Mutations in an antibody Fv modelled against a bacterial transcriptional regulator

The target was a bacterial transcriptional regulator, or possibly one domain of it: MDTSPSPLPPRGTPRFGAECPSRPILDQIADKWSMMVMAVLEQPTRFNEIKRQLEGVTQRVLTQTLRRLERNGMIRRRVLETSPLGVEYSLTPLGESFRGPFTRLHEWTIEHSDEVLSAQHEYDARSPAQ

The starting Fv, numbered sequentially along each chain, was: VH: QVKLVESGGGVVQPGRSLRLSCEASGFYVYLYSMHWVRQAPGKGLEWVAVIREFTSVKYYADSVKGRFTISRDNSKNTVFMQMDSLRAEDTAVYYCHRRGGGGEGSKDYWGQGTLVTVSS VL: DIQMTQSPSTLSASVGDRVTITCRASQFISDYLAWYQQKPGKAPKLLIYKASNLFSGVPSRFSGSGSETHFTLTISSLQPDDVATYYCQELYSYPGTFGQGTKVEIK

This is the structural model for those sequences.
Amino acid sequence: MDTSPSPLPPRGTPRFGAECPSRPILDQIADKWSMMVMAVLEQPTRFNEIKRQLEGVTQRVLTQTLRRLERNGMIRRRVLETSPLGVEYSLTPLGESFRGPFTRLHEWTIEHSDEVLSAQHEYDARSPAQ
Amino acid sequence: QVKLVESGGGVVQPGRSLRLSCEASGFYVYLYSMHWVRQAPGKGLEWVAVIREFTSVKYYADSVKGRFTISRDNSKNTVFMQMDSLRAEDTAVYYCHRRGGGGEGSKDYWGQGTLVTVSS
Amino acid sequence: DIQMTQSPSTLSASVGDRVTITCRASQFISDYLAWYQQKPGKAPKLLIYKASNLFSGVPSRFSGSGSETHFTLTISSLQPDDVATYYCQELYSYPGTFGQGTKVEIK
């Protein structure tokens, strides 16, 4: 009895509907806190230290972000034998592979920041504050 | 092309201060953890300090804590280390290091080093 | 702090010999370990990252293995260009501790 696997769908073809494979992934991992958490996790890091490094993140938001990243295979969690018990997070190989794209996005923002800020200023000058 | 150039080393008496600079080109120092590593003459490598990417969180070796301060000026793309209350034990070549990590996108870069000599 | 213990401190071998250097961590570091080569008067160069991955441009005679607390750097066939001091470093924590180094010489 032969059970050949189904062919993979074509790659690189963009789709913007419910079937688009990139959209559900981007929705889950391409937000501010997800990207900042993955930057912090260059080395294994405990929860409270992640929270300390990410100024402004609440415990609830960080917990939700970590669960989401773990669910998407970007990070792993390790329970430490400490008193009280600690939790340590680290990047998986998949999570490591995202750091390149993330860094390139930030390089673009540094390179174009004056242009973007000028555009913001011009818009704000046309749109008086409410 | 990535390049790291240290400067600011020299000969000083114990108790004095020096400031080391590490000027980077080919990448933005804000985007990477930047480290100082030292090597005393004829000795092994010793990690000294780091300033983390984005967050600017800093860590120091116990041997220098309270005396050394790492900092970064993003407009000059330069990492600094202010070394106060210098001791003979601080005599070393000091390297600026963009440490390679995991993943294919991580690269490992060292400067040429700058010599600090602390002696009477 | 994590202590990193390298052995041997000095190693002499003939060209073509298989050379093994070990590094032991005082506590769990997963695979967060790097190996560096340093020649006199030069900055270190990365050889192996994440315990077993060969860094770009490093000859394939270099390999790394191990995890958790016990790690090995192997040079499958020693060459004259491999005369150097070798260091491991844990990347699991700060301070990011180096081993004491292993000086490799040709007989």

All structures and binding outcomes described here were predicted by computation, and none was measured in an assay.

The first mutant changed heavy-chain L to Q at position 31, in CDR-H1, and ranked lower than the starting design, which served as the template. Leucine had lain against target T103, H106, E107 and I110 along a helix. Glutamine hydrogen-bonded to H106 and the T103 backbone but left E107 and I110, suggesting that polar bonds were a poor exchange for broad nonpolar contact.

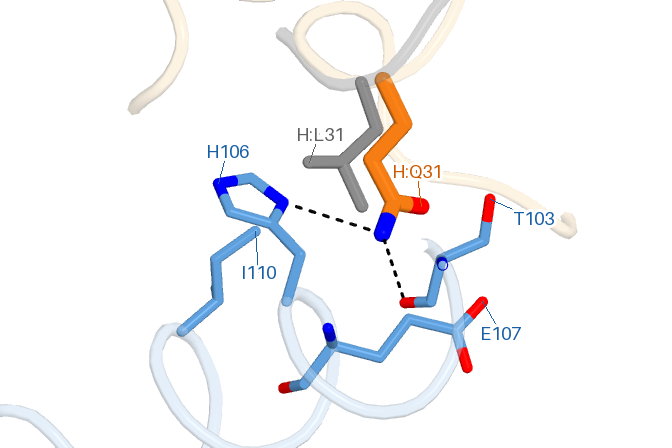
Heavy-chain L to Q at position 31, with the old side chain gray, the new one orange and target T103, H106, E107 and I110 blue. In every panel, a dashed line is a polar contact in that particular model; the description keeps to bonds found in a majority of the models.

Heavy-chain G to N at position 102 (CDR-H3), with light-chain Y to M at position 92 (CDR-L3), came out behind in the prediction. Glycine and asparagine alike only grazed target E96. Methionine kept tyrosine's contact with target P44 but, lacking a hydroxyl, lost the hydrogen bonds to target R78 and E88. That was the likelier cost, although the mutations were not separated.

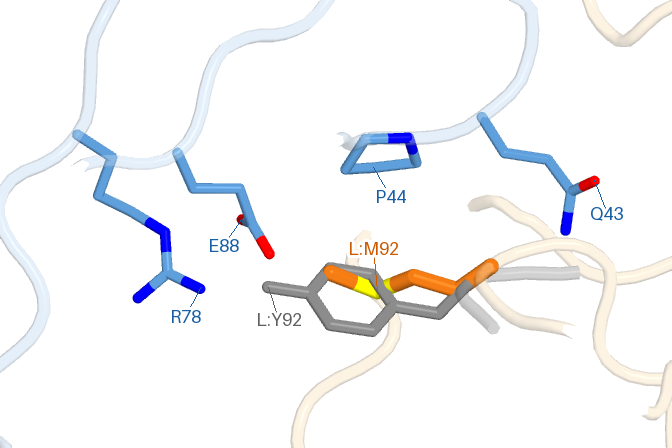
Light-chain Y to M at position 92, with target Q43, P44, R78 and E88.

Light-chain F to M at position 28, in CDR-L1, left the ranking essentially unchanged. The ring had rested against target R78, whereas methionine scarcely reached it, and light-chain Y92 lost its hydrogen bond to that arginine. These contacts appeared dispensable, and the template was retained.

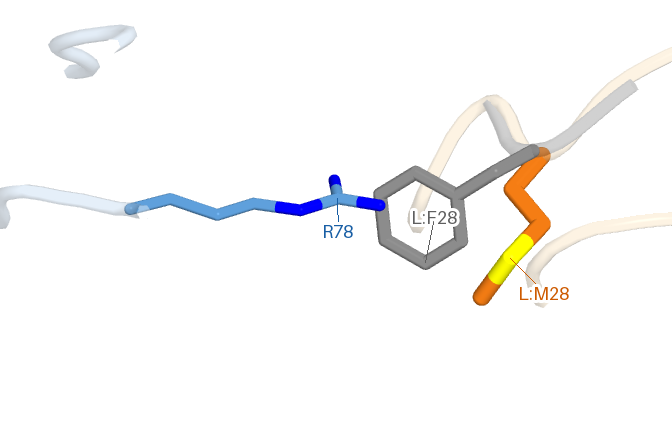
Light-chain F to M at position 28, with target R78.

Heavy-chain R to Y at position 52 (CDR-H2), combined with light-chain Y to D at position 92, was far less likely to bind, by the model. Arginine had formed a salt bridge with target E42 and hydrogen bonds to the backbone of target A39 and V40. The mutant could not be placed reliably, so its contacts were unknown. A rigid ring may have fitted poorly, or aspartate may have been repelled by target E88.

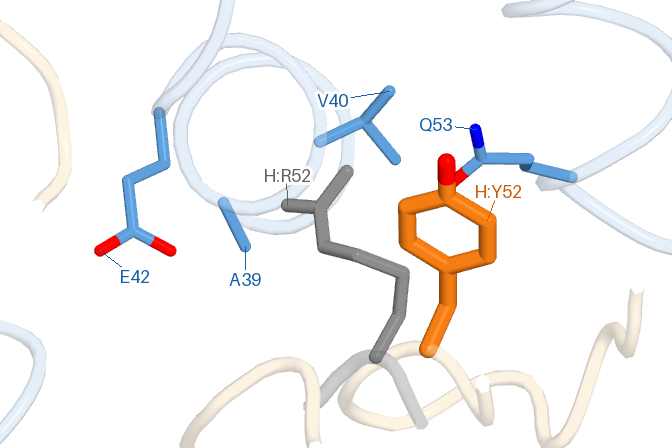
Heavy-chain R to Y at position 52, with target A39, V40, E42 and Q53.

With heavy-chain Y to H at position 32 (CDR-H1) and R to L at position 52, the mutant ranked level with the template and was not adopted. Histidine only brushed target T103, where tyrosine had rested. Leucine replaced arginine's polar bonds with nonpolar contact to target V40, while heavy-chain F54 and T55 gained contact with target M35 and M36, respectively. This repacking may have compensated for the missing charge.

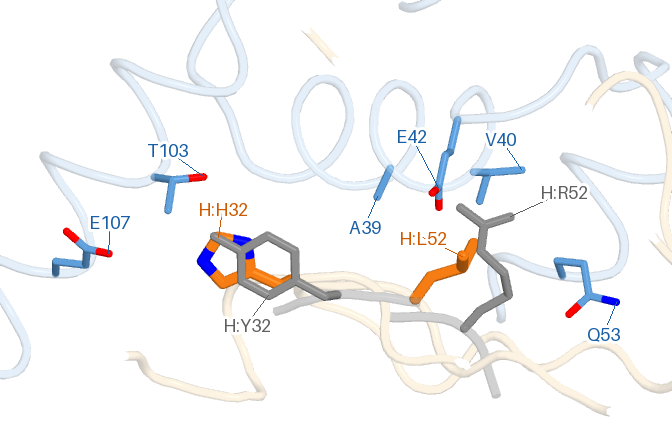
Heavy-chain R to L at position 52 and Y to H at position 32, with target A39, V40, E42, Q53, T103 and E107.

Light-chain Y to R at position 92, made alone, underperformed in silico. Arginine formed a salt bridge with target E88 but gave up tyrosine's contact with target P44 and its hydrogen bond to target R78. Charge pairing apparently could not replace a ring that served both a proline surface and its polar neighbours.

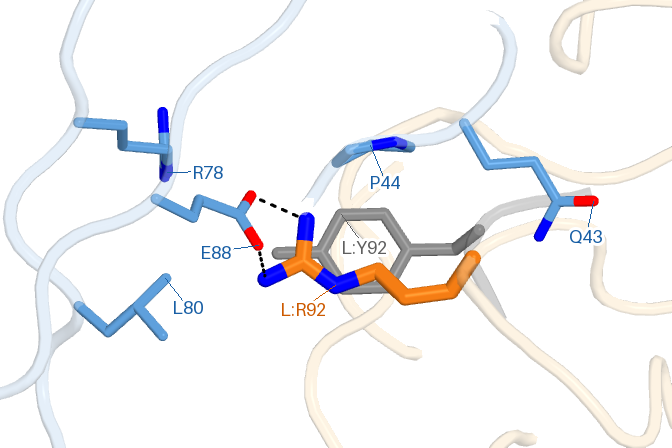
Light-chain Y to R at position 92, with target Q43, P44, R78, L80 and E88.

Heavy-chain V to T at position 57, in CDR-H2, ranked higher and became the template. Both residues lay against target Q53. Threonine keeps valine's shape while adding a hydroxyl, which may have suited this polar neighbour, although no bond between them appeared. Elsewhere, the heavy-chain L31 backbone gained a hydrogen bond to target R99, and the light-chain S93 backbone lost its bond to target Q43.

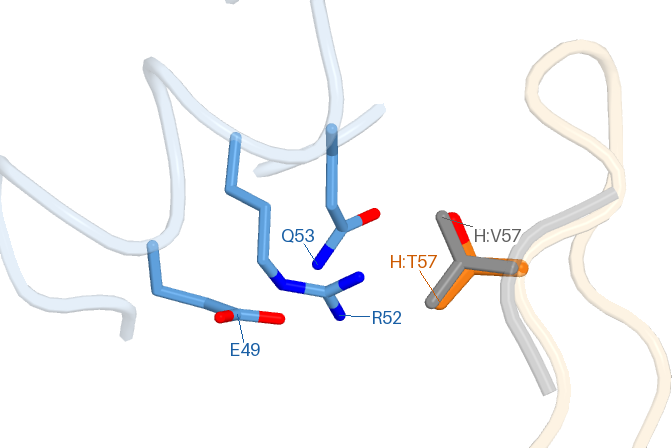
Heavy-chain V to T at position 57, with target E49, R52 and Q53.

When heavy-chain L to Q at position 31 was repeated on this template, the modelled interface deteriorated sharply. Glutamine kept the backbone bond to target R99, bonded to the target T103 backbone and touched target E107, but lost leucine's contacts with target H106 and I110. Again, a polar side chain seemed to cover this helix poorly.

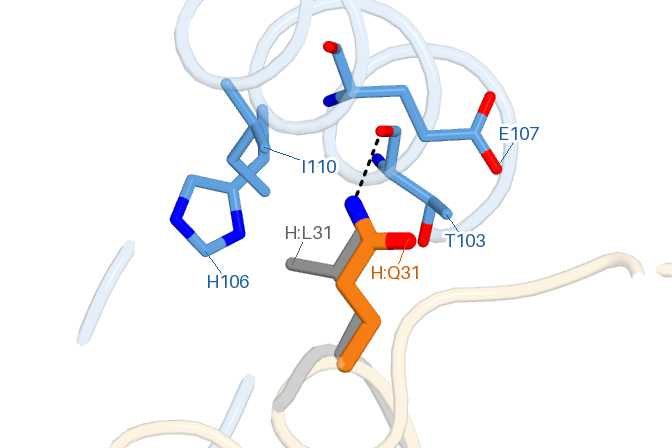
Heavy-chain L to Q at position 31, with target T103, H106, E107 and I110.

Heavy-chain L to I at position 31, with light-chain Y to L at position 94 (CDR-L3), ranked lower. The new light-chain leucine met target Q43 as tyrosine had. Isoleucine retained target T103 and E107 but lost H106, I110 and the backbone bond to R99. Leucine's shape may therefore have mattered as well as its hydrophobicity, though the light-chain mutation could have contributed.

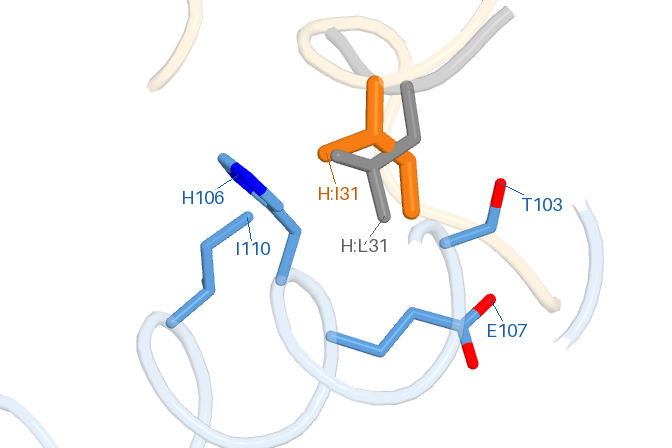
Heavy-chain L to I at position 31, with target T103, H106, E107 and I110.

Heavy-chain R to K at position 52 performed on a par with the template in silico and was set aside. In this template arginine had bonded to the target A39 backbone; lysine bonded to the V40 backbone and paired with target E42. Losses elsewhere, including the salt bridge between light-chain K50 and target E96, may have offset that gain.

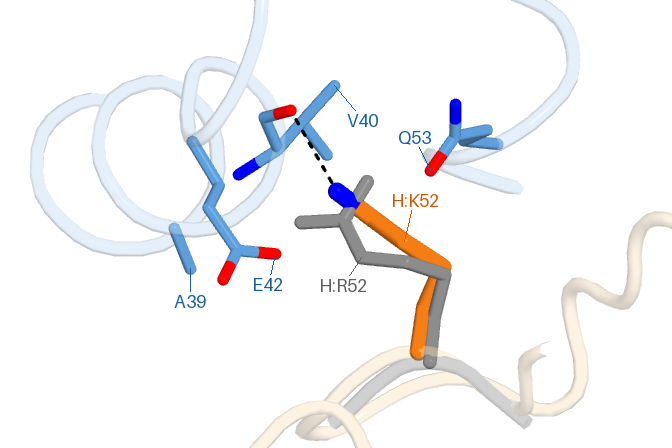
Heavy-chain R to K at position 52, with target A39, V40, E42 and Q53.

Heavy-chain R to L at position 52, with Y to P at position 59 in the same CDR, fell far behind in the prediction. No dependable binding geometry emerged. Since leucine had been tolerated in another combination, suspicion fell on proline, which could not reproduce tyrosine's hydrogen bonds to target E49 and Q53 and might have distorted the backbone.

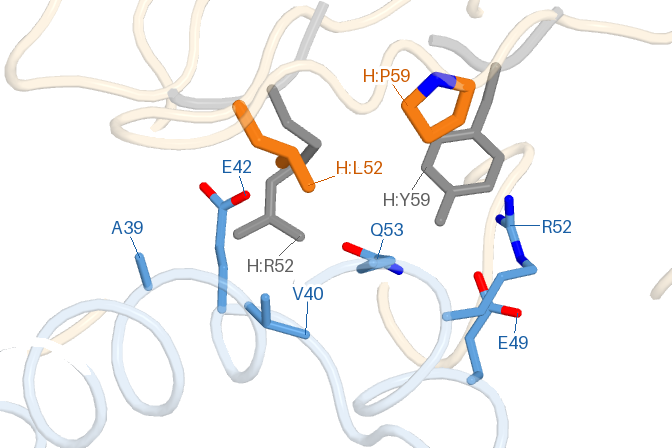
Heavy-chain R to L at position 52 and Y to P at position 59, with target A39, V40, E42, E49, R52 and Q53.

Heavy-chain Y to S at position 59, with light-chain F to R at position 28, was less likely to bind, by the model. Serine, probably too short to reach target E49 and Q53, made no lasting contact. Arginine replaced the ring beside target R78 with a like charge. Either change could have been responsible.

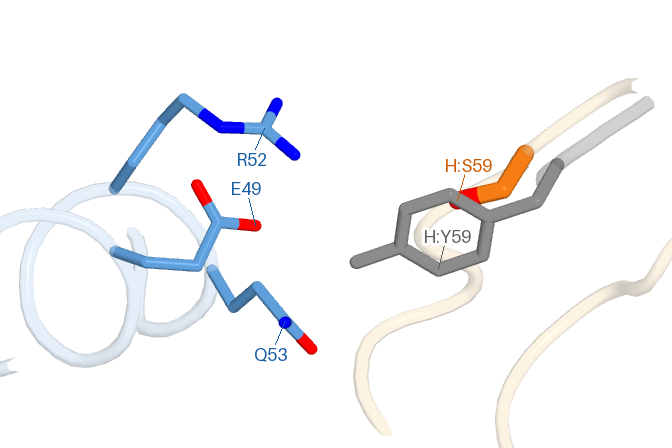
Heavy-chain Y to S at position 59, with target E49, R52 and Q53.

Heavy-chain Y to W at position 32, with light-chain K to Y at position 50 (CDR-L2), ranked far lower. Tryptophan kept contact with target T103 and added R99, while tyrosine lay against target E96 without lysine's salt bridge. Heavy-chain G101 and S106 gained hydrogen bonds to E96. The lost charge or added bulk may have hurt, but the contacts did not explain so large a decline.

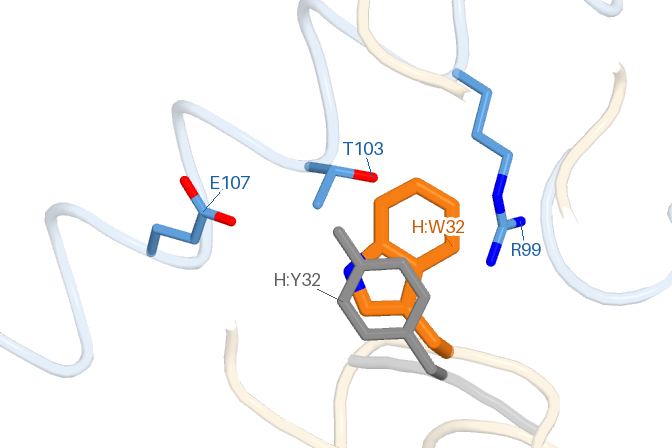
Heavy-chain Y to W at position 32, with target R99, T103 and E107.

With heavy-chain E to R at position 53 (CDR-H2) and light-chain S to Q at position 93 (CDR-L3), the modelled interface improved, and both were carried forward. Glutamate had paired with target R99 but sat near the like-charged target E42. Arginine reversed this arrangement and also bonded to the target A39 backbone, while heavy-chain S33 and R52 gained bonds to E42. Glutamine, like serine, hardly touched target Q43. Relief of repulsion at E42 was a plausible cause, though neither mutation was tested alone.

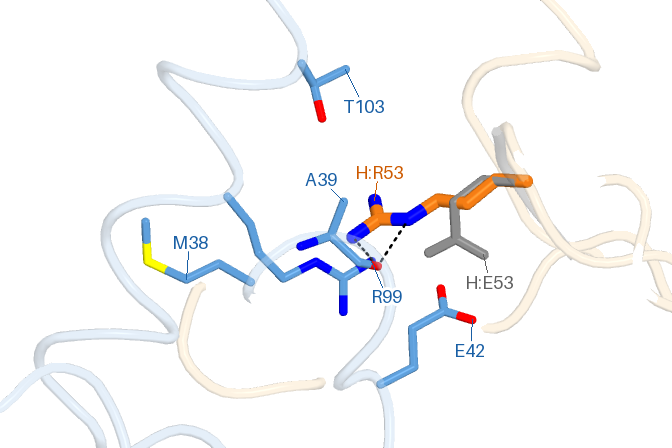
Heavy-chain E to R at position 53, with target M38, A39, E42, R99 and T103.

Heavy-chain Y to F at position 30 (CDR-H1), with R to K at position 52, outperformed the template in silico and replaced it. Neither aromatic residue made sustained target contact, and lysine preserved arginine's bonds to target E42 and the V40 backbone. Heavy-chain R53 exchanged its bonds to target A39 and E42 for a hydrogen bond to T103, and heavy-chain Y59 regained a bond to target Q53. These shifts gave no clear explanation, and lysine alone had earlier been neutral.

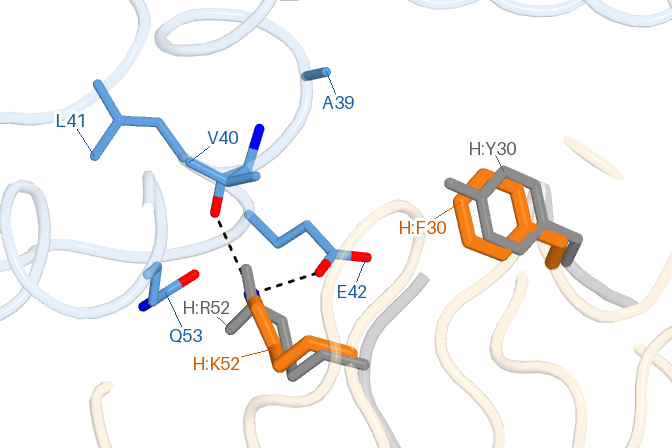
Heavy-chain R to K at position 52 and Y to F at position 30, with target A39, V40, L41, E42 and Q53.

Heavy-chain G to P at position 103 (CDR-H3), with light-chain Y to W at position 92, came out behind in the prediction. Proline, which has no amide hydrogen, touched target E96 but lost glycine's backbone bond to it. Tryptophan covered target P44 without bonding to target R78 or E88. Both losses were plausible costs.

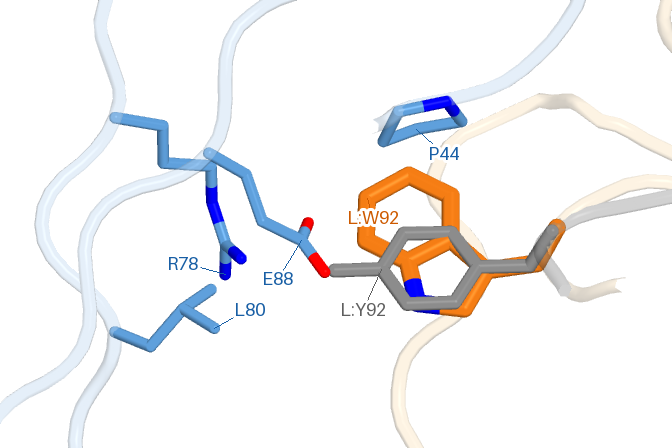
Light-chain Y to W at position 92, with target P44, R78, L80 and E88.

The best design thus carried heavy-chain Y to F at position 30, R to K at position 52, E to R at position 53 and V to T at position 57, with light-chain S to Q at position 93. It ranked far higher than the start and had a confidently predicted interface. Its sequence was: VH: QVKLVESGGGVVQPGRSLRLSCEASGFYVFLYSMHWVRQAPGKGLEWVAVIKRFTSTKYYADSVKGRFTISRDNSKNTVFMQMDSLRAEDTAVYYCHRRGGGGEGSKDYWGQGTLVTVSS VL: DIQMTQSPSTLSASVGDRVTITCRASQFISDYLAWYQQKPGKAPKLLIYKASNLFSGVPSRFSGSGSETHFTLTISSLQPDDVATYYCQELYQYPGTFGQGTKVEIK

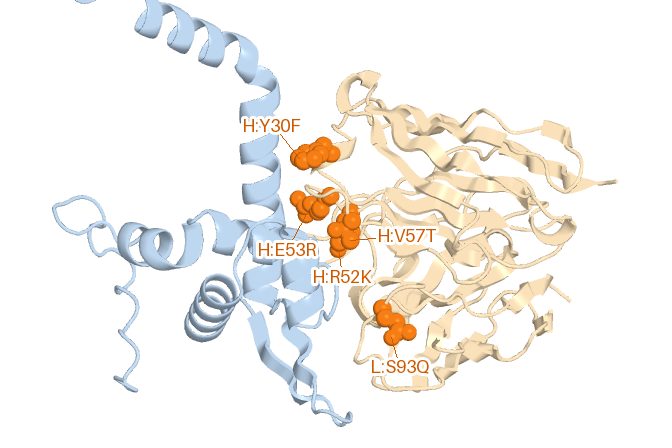
The whole final complex, with the target pale blue, the binder pale orange and side chains differing from the start as orange spheres.

Overall, the predictions favored leucine at heavy-chain position 31, against the target helix from T103 to I110, and tyrosine at light-chain position 92, spanning target P44, R78 and E88. They also favored threonine at heavy-chain position 57, beside target Q53. Heavy-chain Y28 and F54 supplied further aromatic contact with the target's helices but were never varied. Near target E42, the best design had basic residues at heavy-chain positions 52 and 53, although position 52 tolerated leucine in one combination.

Evidence from paired mutations, and therefore less certain, favored keeping heavy-chain Y59 for target E49 and Q53, and light-chain K50 and heavy-chain G103 for target E96. The substitutions to avoid, by the model, were glutamine at heavy-chain position 31, replacements for light-chain Y92 and, more tentatively, prolines at hydrogen-bonding positions or arginine beside target R78.